Designing a minibinder against L-rhamnose mutarotase

A lone tryptophan marks the binding site on this L-rhamnose mutarotase from Actinomycetes. Around it lie helices bearing alanines and acidic residues, and a loop rich in glycine and proline.

Target sequence: MTTFPTTPVPIPANQHRSRRFGQVIGVHPEHRQEYLRLHAAVWPEVEAALTRANVRNYTIFIHDDLLFAYFEYVGDDLEADLASIAADPTTQRWWTHTDPCQRRLTDGPGGPWTEMTEVWHLD

Starting binder, 82 residues: SILKEEIQALITKIDELLEFFKKNGPQYKKLYEAMVKRYKDILSAGLSDDYLYMQLYRALVVVKVAVRRVKKEMAKRLGIPQ

The predicted pose of the binder on its target:
Amino acid sequence: MTTFPTTPVPIPANQHRSRRFGQVIGVHPEHRQEYLRLHAAVWPEVEAALTRANVRNYTIFIHDDLLFAYFEYVGDDLEADLASIAADPTTQRWWTHTDPCQRRLTDGPGGPWTEMTEVWHLD
Amino acid sequence: SILKEEIQALITKIDELLEFFKKNGPQYKKLYEAMVKRYKDILSAGLSDDYLYMQLYRALVVVKVAVRRVKKEMAKRLGIPQ
Repeated sequence: MTTFPTTPVPIPANQHRSRRFGQVIGVHPEHRQEYLRLHAAVWPEVEAALTRANVRNYTIFIHDDLLFAYFEYVGDDLEADLASIAADPTTQRWWTHTDPCQRRLTDGPGGPWTEMTEVWHLD
Repeated sequence: SILKEEIQALITKIDELLEFFKKNGPQYKKLYEAMVKRYKDILSAGLSDDYLYMQLYRALVVVKVAVRRVKKEMAKRLGIPQ
């Protein structure tokens, strides 16, 4: 008897499908160039921490003073993986450089980026 | 003002969870000390409110998962389903 998750044939791809995340935050105009400079050469250990945390296809777009992030998550325990990123000392140091560039768009509980709702998807 | 209230809410929650973790997870003393050190470093860094909020939120993410682990272990010892 097949339970969950179901994959067609060879493997249940996972206990859940890969999840897609869209997020938006502001960039301060006076720090826009610094943000771009930082992301032209993201520190290798920051990239490694993201990869170890099952983050894939992490892409940041910029338009005017808005940053749009897209990424996919392929792991089994998102909370634990996010905590592993947050606990990484190199990532913590990286954030001391990016935080001054970023501008929160929404008040209220939650992380600095505003979560966006996925409205459509095509494989 | 709203941001300062959000910061205070994060501080209150982190303090609460760290106290719970210390009391109920003594086998994790090194992790406790690391989380407390990170938290105190954030509070003492002289960060603007926006940066302080961001760093406190990230510290909370770590503490929540640590507490989740302890709660699961406590439930196992008591025979309560997770």

Every structure and outcome here is a computed prediction, and none comes from an experiment. The binder's third helix lies across the target's helices near that tryptophan, W95, while its first helix meets the target loop around R104 and D107. Each new design is made from the best design so far and compared with it.

In the binder, Y53 rests against target R104 and hydrogen-bonds to the backbone of G108 and G110, while R68 forms salt bridges with target D77 and E79. If Y53E and R68H were the only differences, would binding remain the same?

No, it is predicted to fall sharply, with no reliable bound arrangement. Losing the ring on the loop, the salt bridges, or both could explain it.

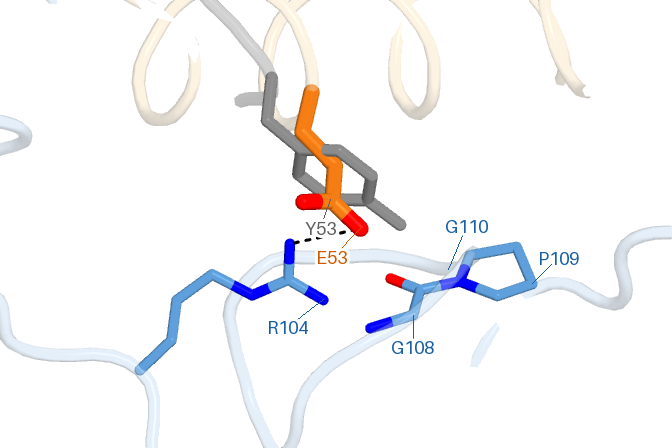
Y53E beside target R104 and G108 to G110, with the old side chain gray, the new one orange and the target's residues blue. Here and below, any dashes link polar atoms that lie close in one sampled model; the description keeps to bonds found in a majority of the models.

Binder E6 forms a salt bridge with target R104, sits near D107, and touches G108, bonding to its backbone. Binder Y57 lies on target G110 and G111. Could E6Y with Y57Q cost the binder some of its grip?

Yes, the predicted grip loosens greatly, and the binder's placement becomes uncertain. Glutamine may cover the exposed glycine backbone less well than a flat ring, though either mutation could be responsible.

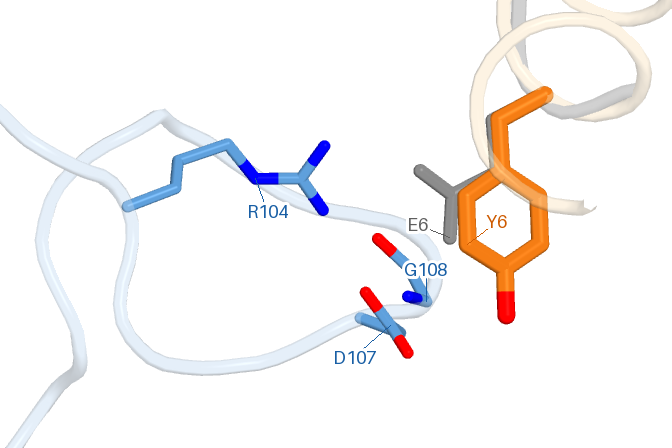
E6Y overlaid on the earlier pose, with target R104, D107 and G108.

On the binder's third helix, Y51 contacts target D99 and P100, and Q55 hydrogen-bonds to that same aspartate. How would Y51L with Q55L change engagement with the target?

Modelled engagement weakens greatly, and no dependable pose emerges. Leucines offer the aspartate no hydrogen bond, which may matter, but their effects cannot be separated.

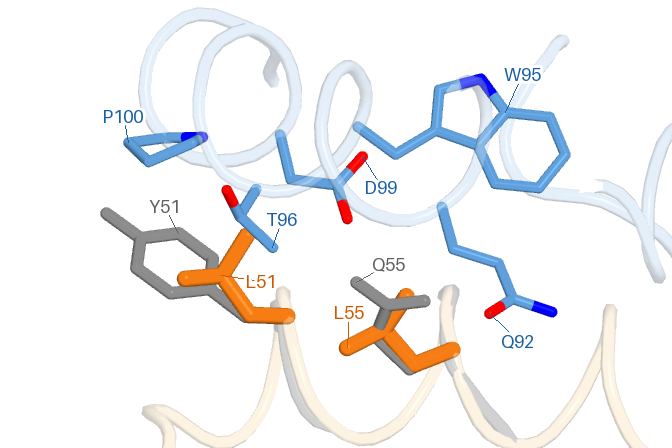
Y51L and Q55L overlaid on the earlier pose, near target W95, D99 and P100.

Next to the loop-contacting Y53, binder M54 nestles against target D99 and P112. What would you expect Y53L with M54F to do to binding strength, if anything?

The prediction is a large loss, without a clear docking position. Leucine lacks tyrosine's hydrogen-bonding hydroxyl, and a rigid phenylalanine may fit poorly where methionine can bend.

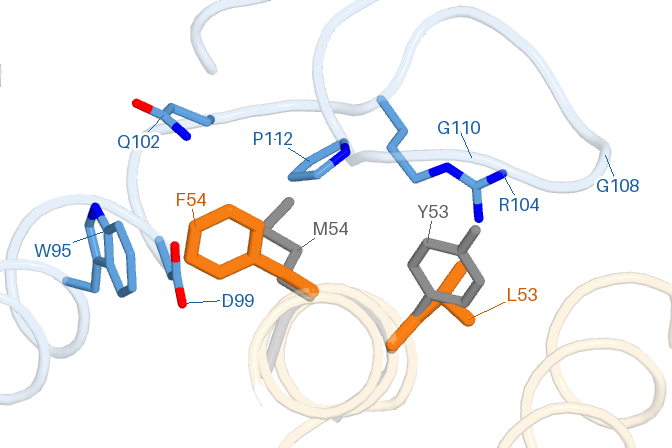
Y53L and M54F overlaid on the earlier pose, near target D99, R104, G110 and P112.

Binder R58 lies against target W95 and forms a salt bridge with D99, while binder V65 touches target E79, A80 and A83. Is the variant with R58Y and V65H worse at binding than the best design so far?

Yes, it is predicted to be far worse, and its contacts cannot be trusted. Tyrosine gives up the charge pairing, and histidine may be too bulky against the alanines.

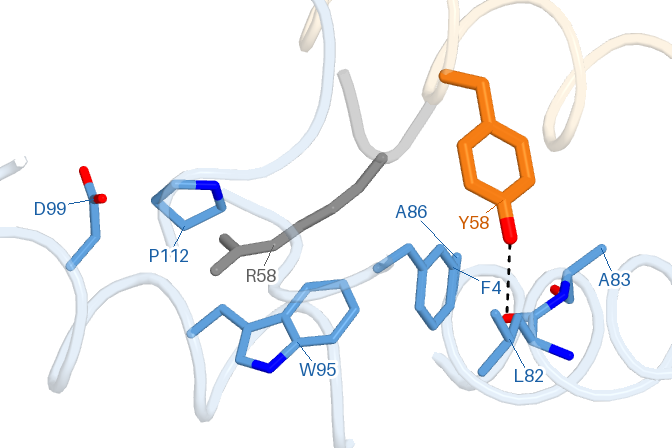
R58Y among target residues including A86, W95, D99 and P112.

In the binder's first helix, L3 only grazes target R104, whereas binder R58 engages target W95 and D99. Which better describes the variant with L3F and R58N, a stronger binder or a weaker one?

A much weaker one in the prediction, with no settled pose. Asparagine is short and neutral, so it probably cannot replace arginine, although L3F may contribute.

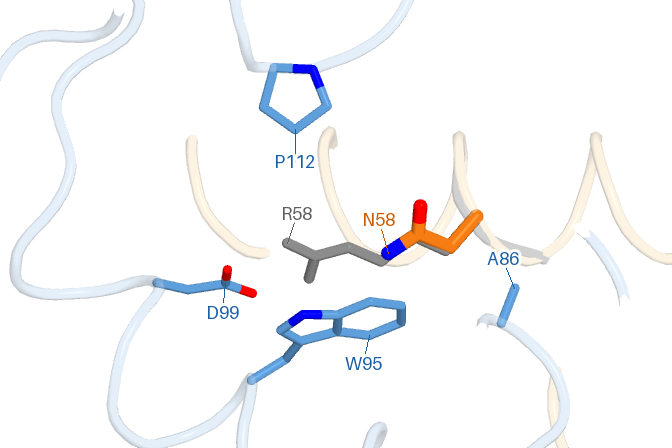
R58N overlaid on the earlier pose, with target A86, W95, D99 and P112.

Binder Y51 and R58 both meet target D99, and touch target P100 and W95 respectively. If Y51K and R58F were the only changes, would binding stay the same?

No, computed binding drops steeply, leaving the interface undefined. Phenylalanine could in principle lie against tryptophan, but it cannot pair with aspartate, and the new lysine apparently does not compensate.

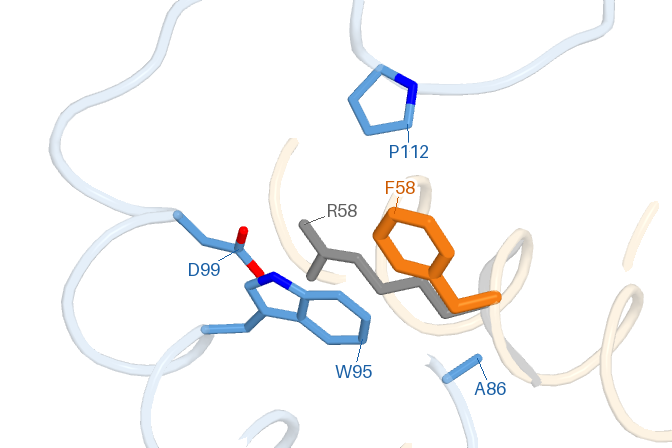
R58F overlaid on the earlier pose, with target A86, W95, D99 and P112.

Binder K13, in the first helix, makes no lasting contact with the target, while binder Y51 leans on target D99 and P100. Could K13E with Y51V cost the binder some grip?

No, the predicted grip tightens greatly, and both mutations are carried forward. V51 still touches target D99 and P100, and E13 still has no regular partner. A compact valine may let the helix settle better: binder M54 now also reaches target Q102 and R104, and binder R38 bonds to the backbone of target A86. This design alone cannot divide the credit.

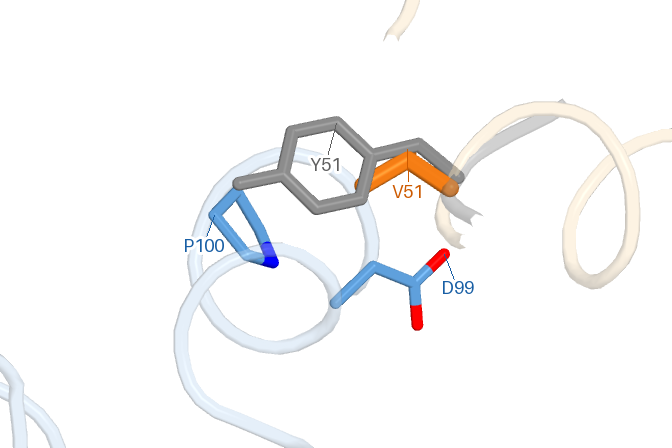
Y51V beside target D99 and P100.

From the binder's second helix, R38 makes that backbone bond and touches target Q92, while binder R58 still meets target W95 and D99. How would R38L with R58F change engagement?

Predicted engagement becomes far weaker, with no convincing bound pose. Both replacements remove a positive charge and a polar contact, probably a poor trade against this acidic site.

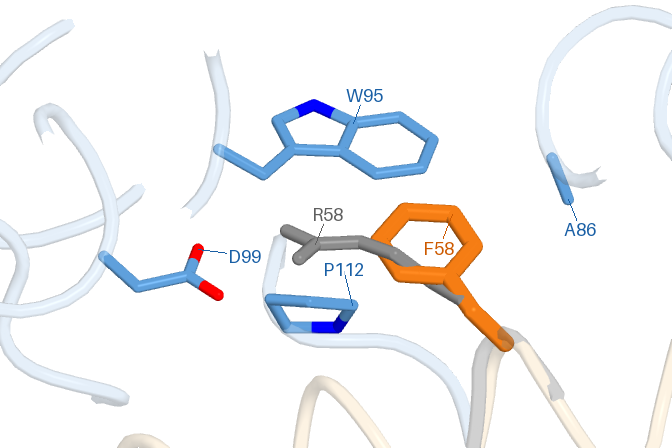
R58F overlaid on the earlier pose, near target A86, W95, D99 and P112.

Binder Y53 still presses on target R104 and bonds to the backbone of G108 and G110. What would you expect Y53D alone to do to binding, if anything?

It is expected to weaken binding greatly. D53 hardly reaches target R104. Binder L3 gains contact with target P109, but binder I2 leaves target D107, and binder E6 loses both its salt bridge and its proximity to D107. Tyrosine's reach and ring seem more useful here than a charge opposite to the arginine's.

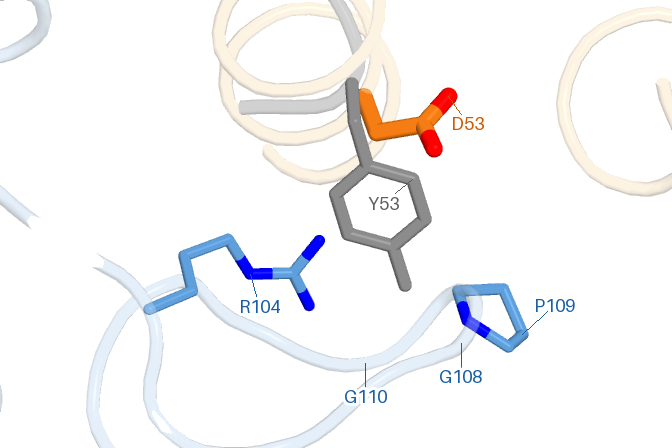
Y53D beside target R104, G108, P109 and G110.

Binder M54 sits among target D99, Q102, R104 and P112, a helical turn from where binder R58 meets target W95 and D99. Is the variant with M54Q and R58G worse at binding than the best design so far?

Yes, far worse by prediction, and where it would sit is unclear. Glycine removes the side chain and tends to destabilize helices, while glutamine may be too polar for methionine's place.

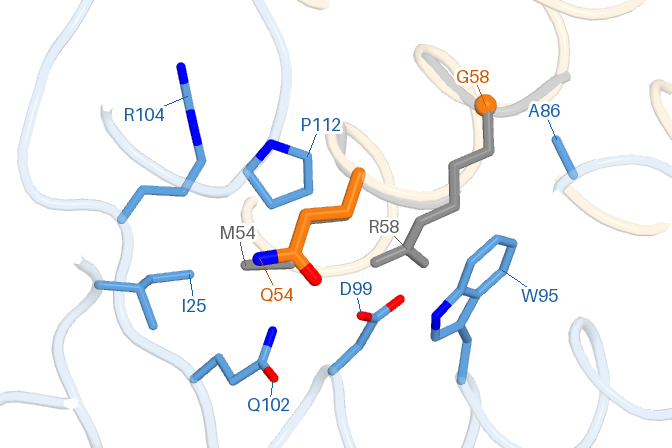
M54Q and R58G overlaid on the earlier pose, near target W95, D99, R104 and P112.

Binder E6 pairs with target R104 and bonds to the backbone of G108, close to the negatively charged D107. Which better describes the E6R variant, a stronger binder or a weaker one?

A stronger one, as modelled, and E6R is carried forward. R6 hydrogen-bonds to the backbone of target D107 and still touches G108. The salt bridge is gone, as is binder M54's contact with target Q102. Replacing repulsion near D107 with a compatible charge and a new hydrogen bond probably outweighs those losses. The earlier E6Y also removed the negative charge, but supplied no positive one and came with Y57Q.

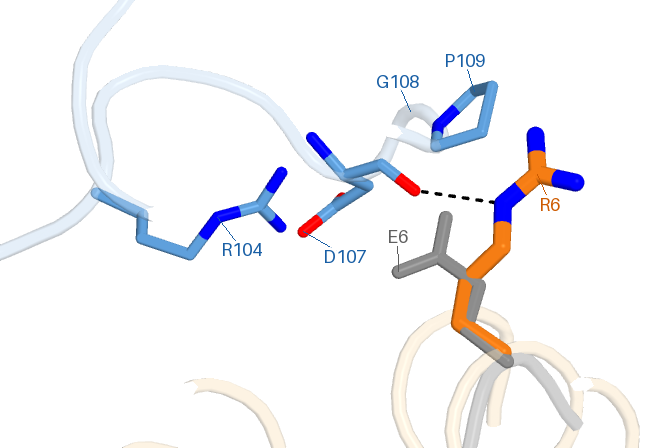
E6R beside target R104, D107, G108 and P109.

Neither E13 in the binder's first helix nor K40 in its second keeps in contact with the target. If E13K and K40E were the only differences, would binding remain the same?

Yes, predicted binding is about the same, and the mutations are not kept. Neither new residue engages the target, though binder R38 loses its bond to target A86. Restoring K13 at no evident cost suggests that Y51V drove the earlier gain, but K40E keeps this from being a clean test.

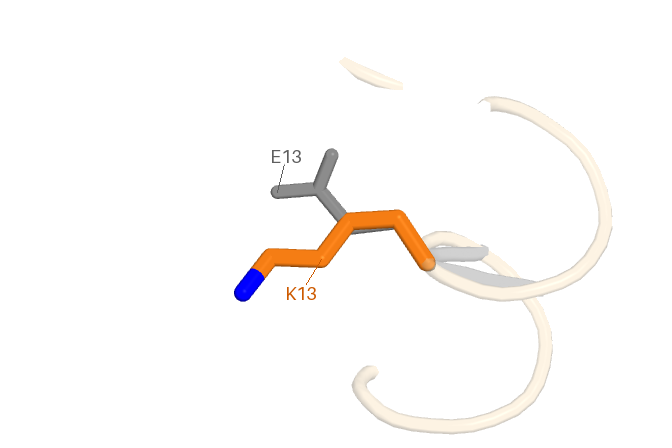
E13K, with no target residue near enough to draw.

Binder R38 touches target Q92 and bonds to the backbone of A86, while binder R68 pairs with target D77 and E79. Could R38H with R68K cost the binder some grip?

No, the modelled grip stays much as before, and the best design so far stands. H38 touches and hydrogen-bonds to target Q92, and K68 retains the salt bridge to target E79. A substitute hydrogen bond and a conserved charge appear sufficient.

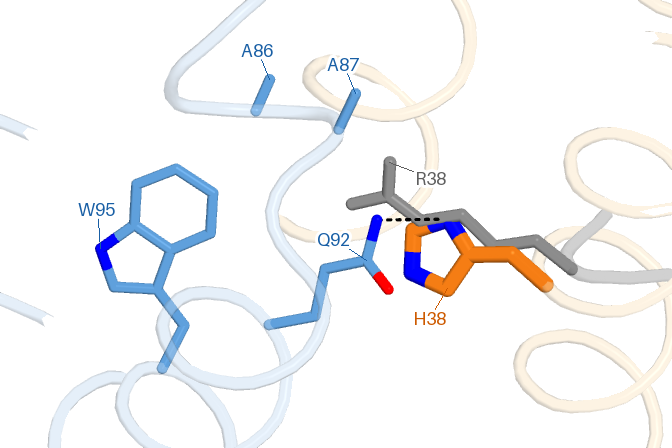
R38H beside target A86, A87, Q92 and W95.

Binder R58 spans target W95 and D99, and binder V61 rests on target A83. How would R58W with V61I change engagement?

It weakens predicted engagement. W58 contacts target A86, W95 and P112, and I61 touches target L82 and A83. Binder Y57 and V62 also gain packing, but the salt bridge to target D99 disappears, along with binder R38's backbone bond and binder M54's contact with target R104. Extra nonpolar contact seems not to repay those losses.

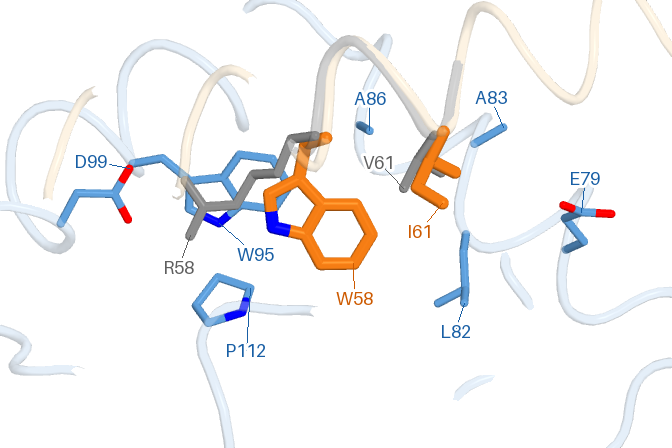
R58W and V61I near target L82, A83, A86, W95, D99 and P112.

Binder R38 meets target Q92 and the backbone of A86. What would you expect R38H on its own to do to binding strength, if anything?

Probably nothing much: the prediction is about level, and the mutation is not kept. H38 again trades the backbone bond for a hydrogen bond to target Q92, suggesting that either polar contact serves.

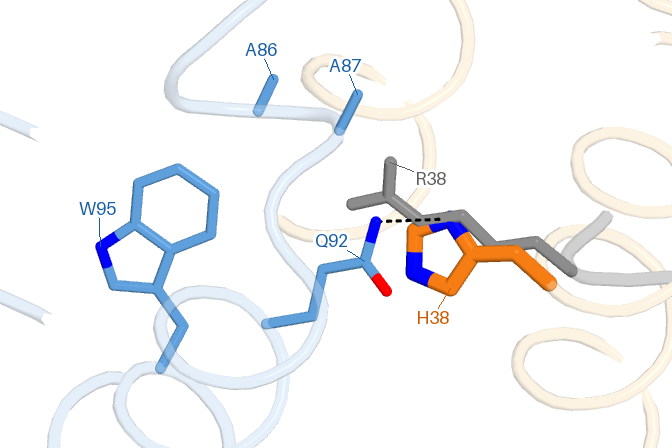
R38H with target A86, A87, Q92 and W95.

Binder M54 fits against target D99, R104 and P112, and binder Y57 covers target G110 and G111. Is the variant with M54W and Y57R worse at binding than the best design so far?

Yes, it is computed to be far worse. W54 keeps methionine's partners and adds target Q102, while R57 leaves the glycines and bonds to the backbone of target P109. Binder Y53 also bonds there, losing its bond to target G110. Binder V62 gains target A83, but binder I2 loses target D107 and binder R38 its backbone bond. Added bulk, the missing tyrosine ring, or both may shift the binder along the loop.

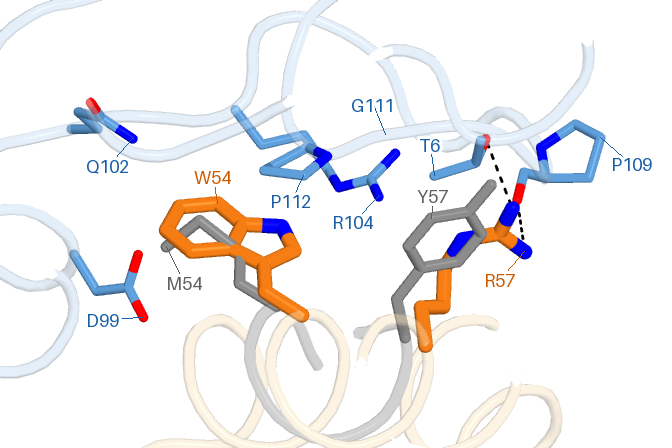
M54W and Y57R near target D99, Q102, R104, P109, G111 and P112.

The best design overall carries E6R, K13E and Y51V. It is predicted to bind far better than the start, with a confidently modelled interface.

Final sequence: SILKERIQALITEIDELLEFFKKNGPQYKKLYEAMVKRYKDILSAGLSDDVLYMQLYRALVVVKVAVRRVKKEMAKRLGIPQ

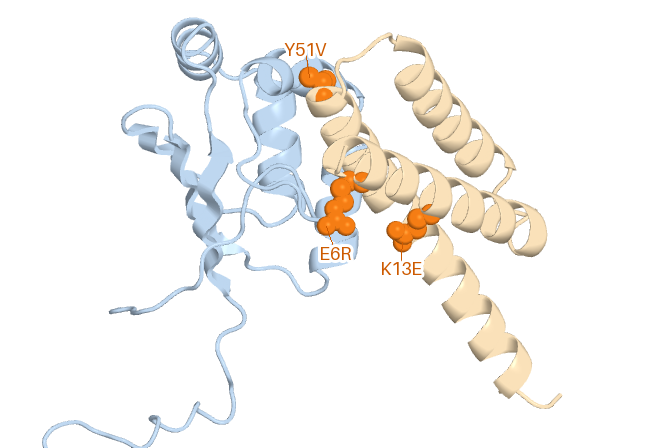
The final complex, with the target pale blue, the binder pale orange and the side chains that differ from the start as orange spheres.

What, then, does this target want from a binder? The predictions favor a third helix with arginine at 58, lying on target W95 and pairing with D99, and tyrosine at 53, reaching target R104 and the loop backbone. Every design that replaces either fares worse, although only position 53 is tested alone. Flexible M54 and flat Y57 complete the binder's fit against the loop, and its valines at 61, 62 and 65 cover the alanine-rich target helix, though support for these comes only from contacts or paired mutations.

The predictions also favor arginine at binder position 6, near target D107, and probably a compact valine at 51. Binder position 38 accepts arginine or histidine, position 68 accepts arginine or lysine, and the charges at 13 and 40 seem to matter little. They argue against an acidic residue at 6 or 53, and against trading the salt bridge at 58 for aromatic bulk.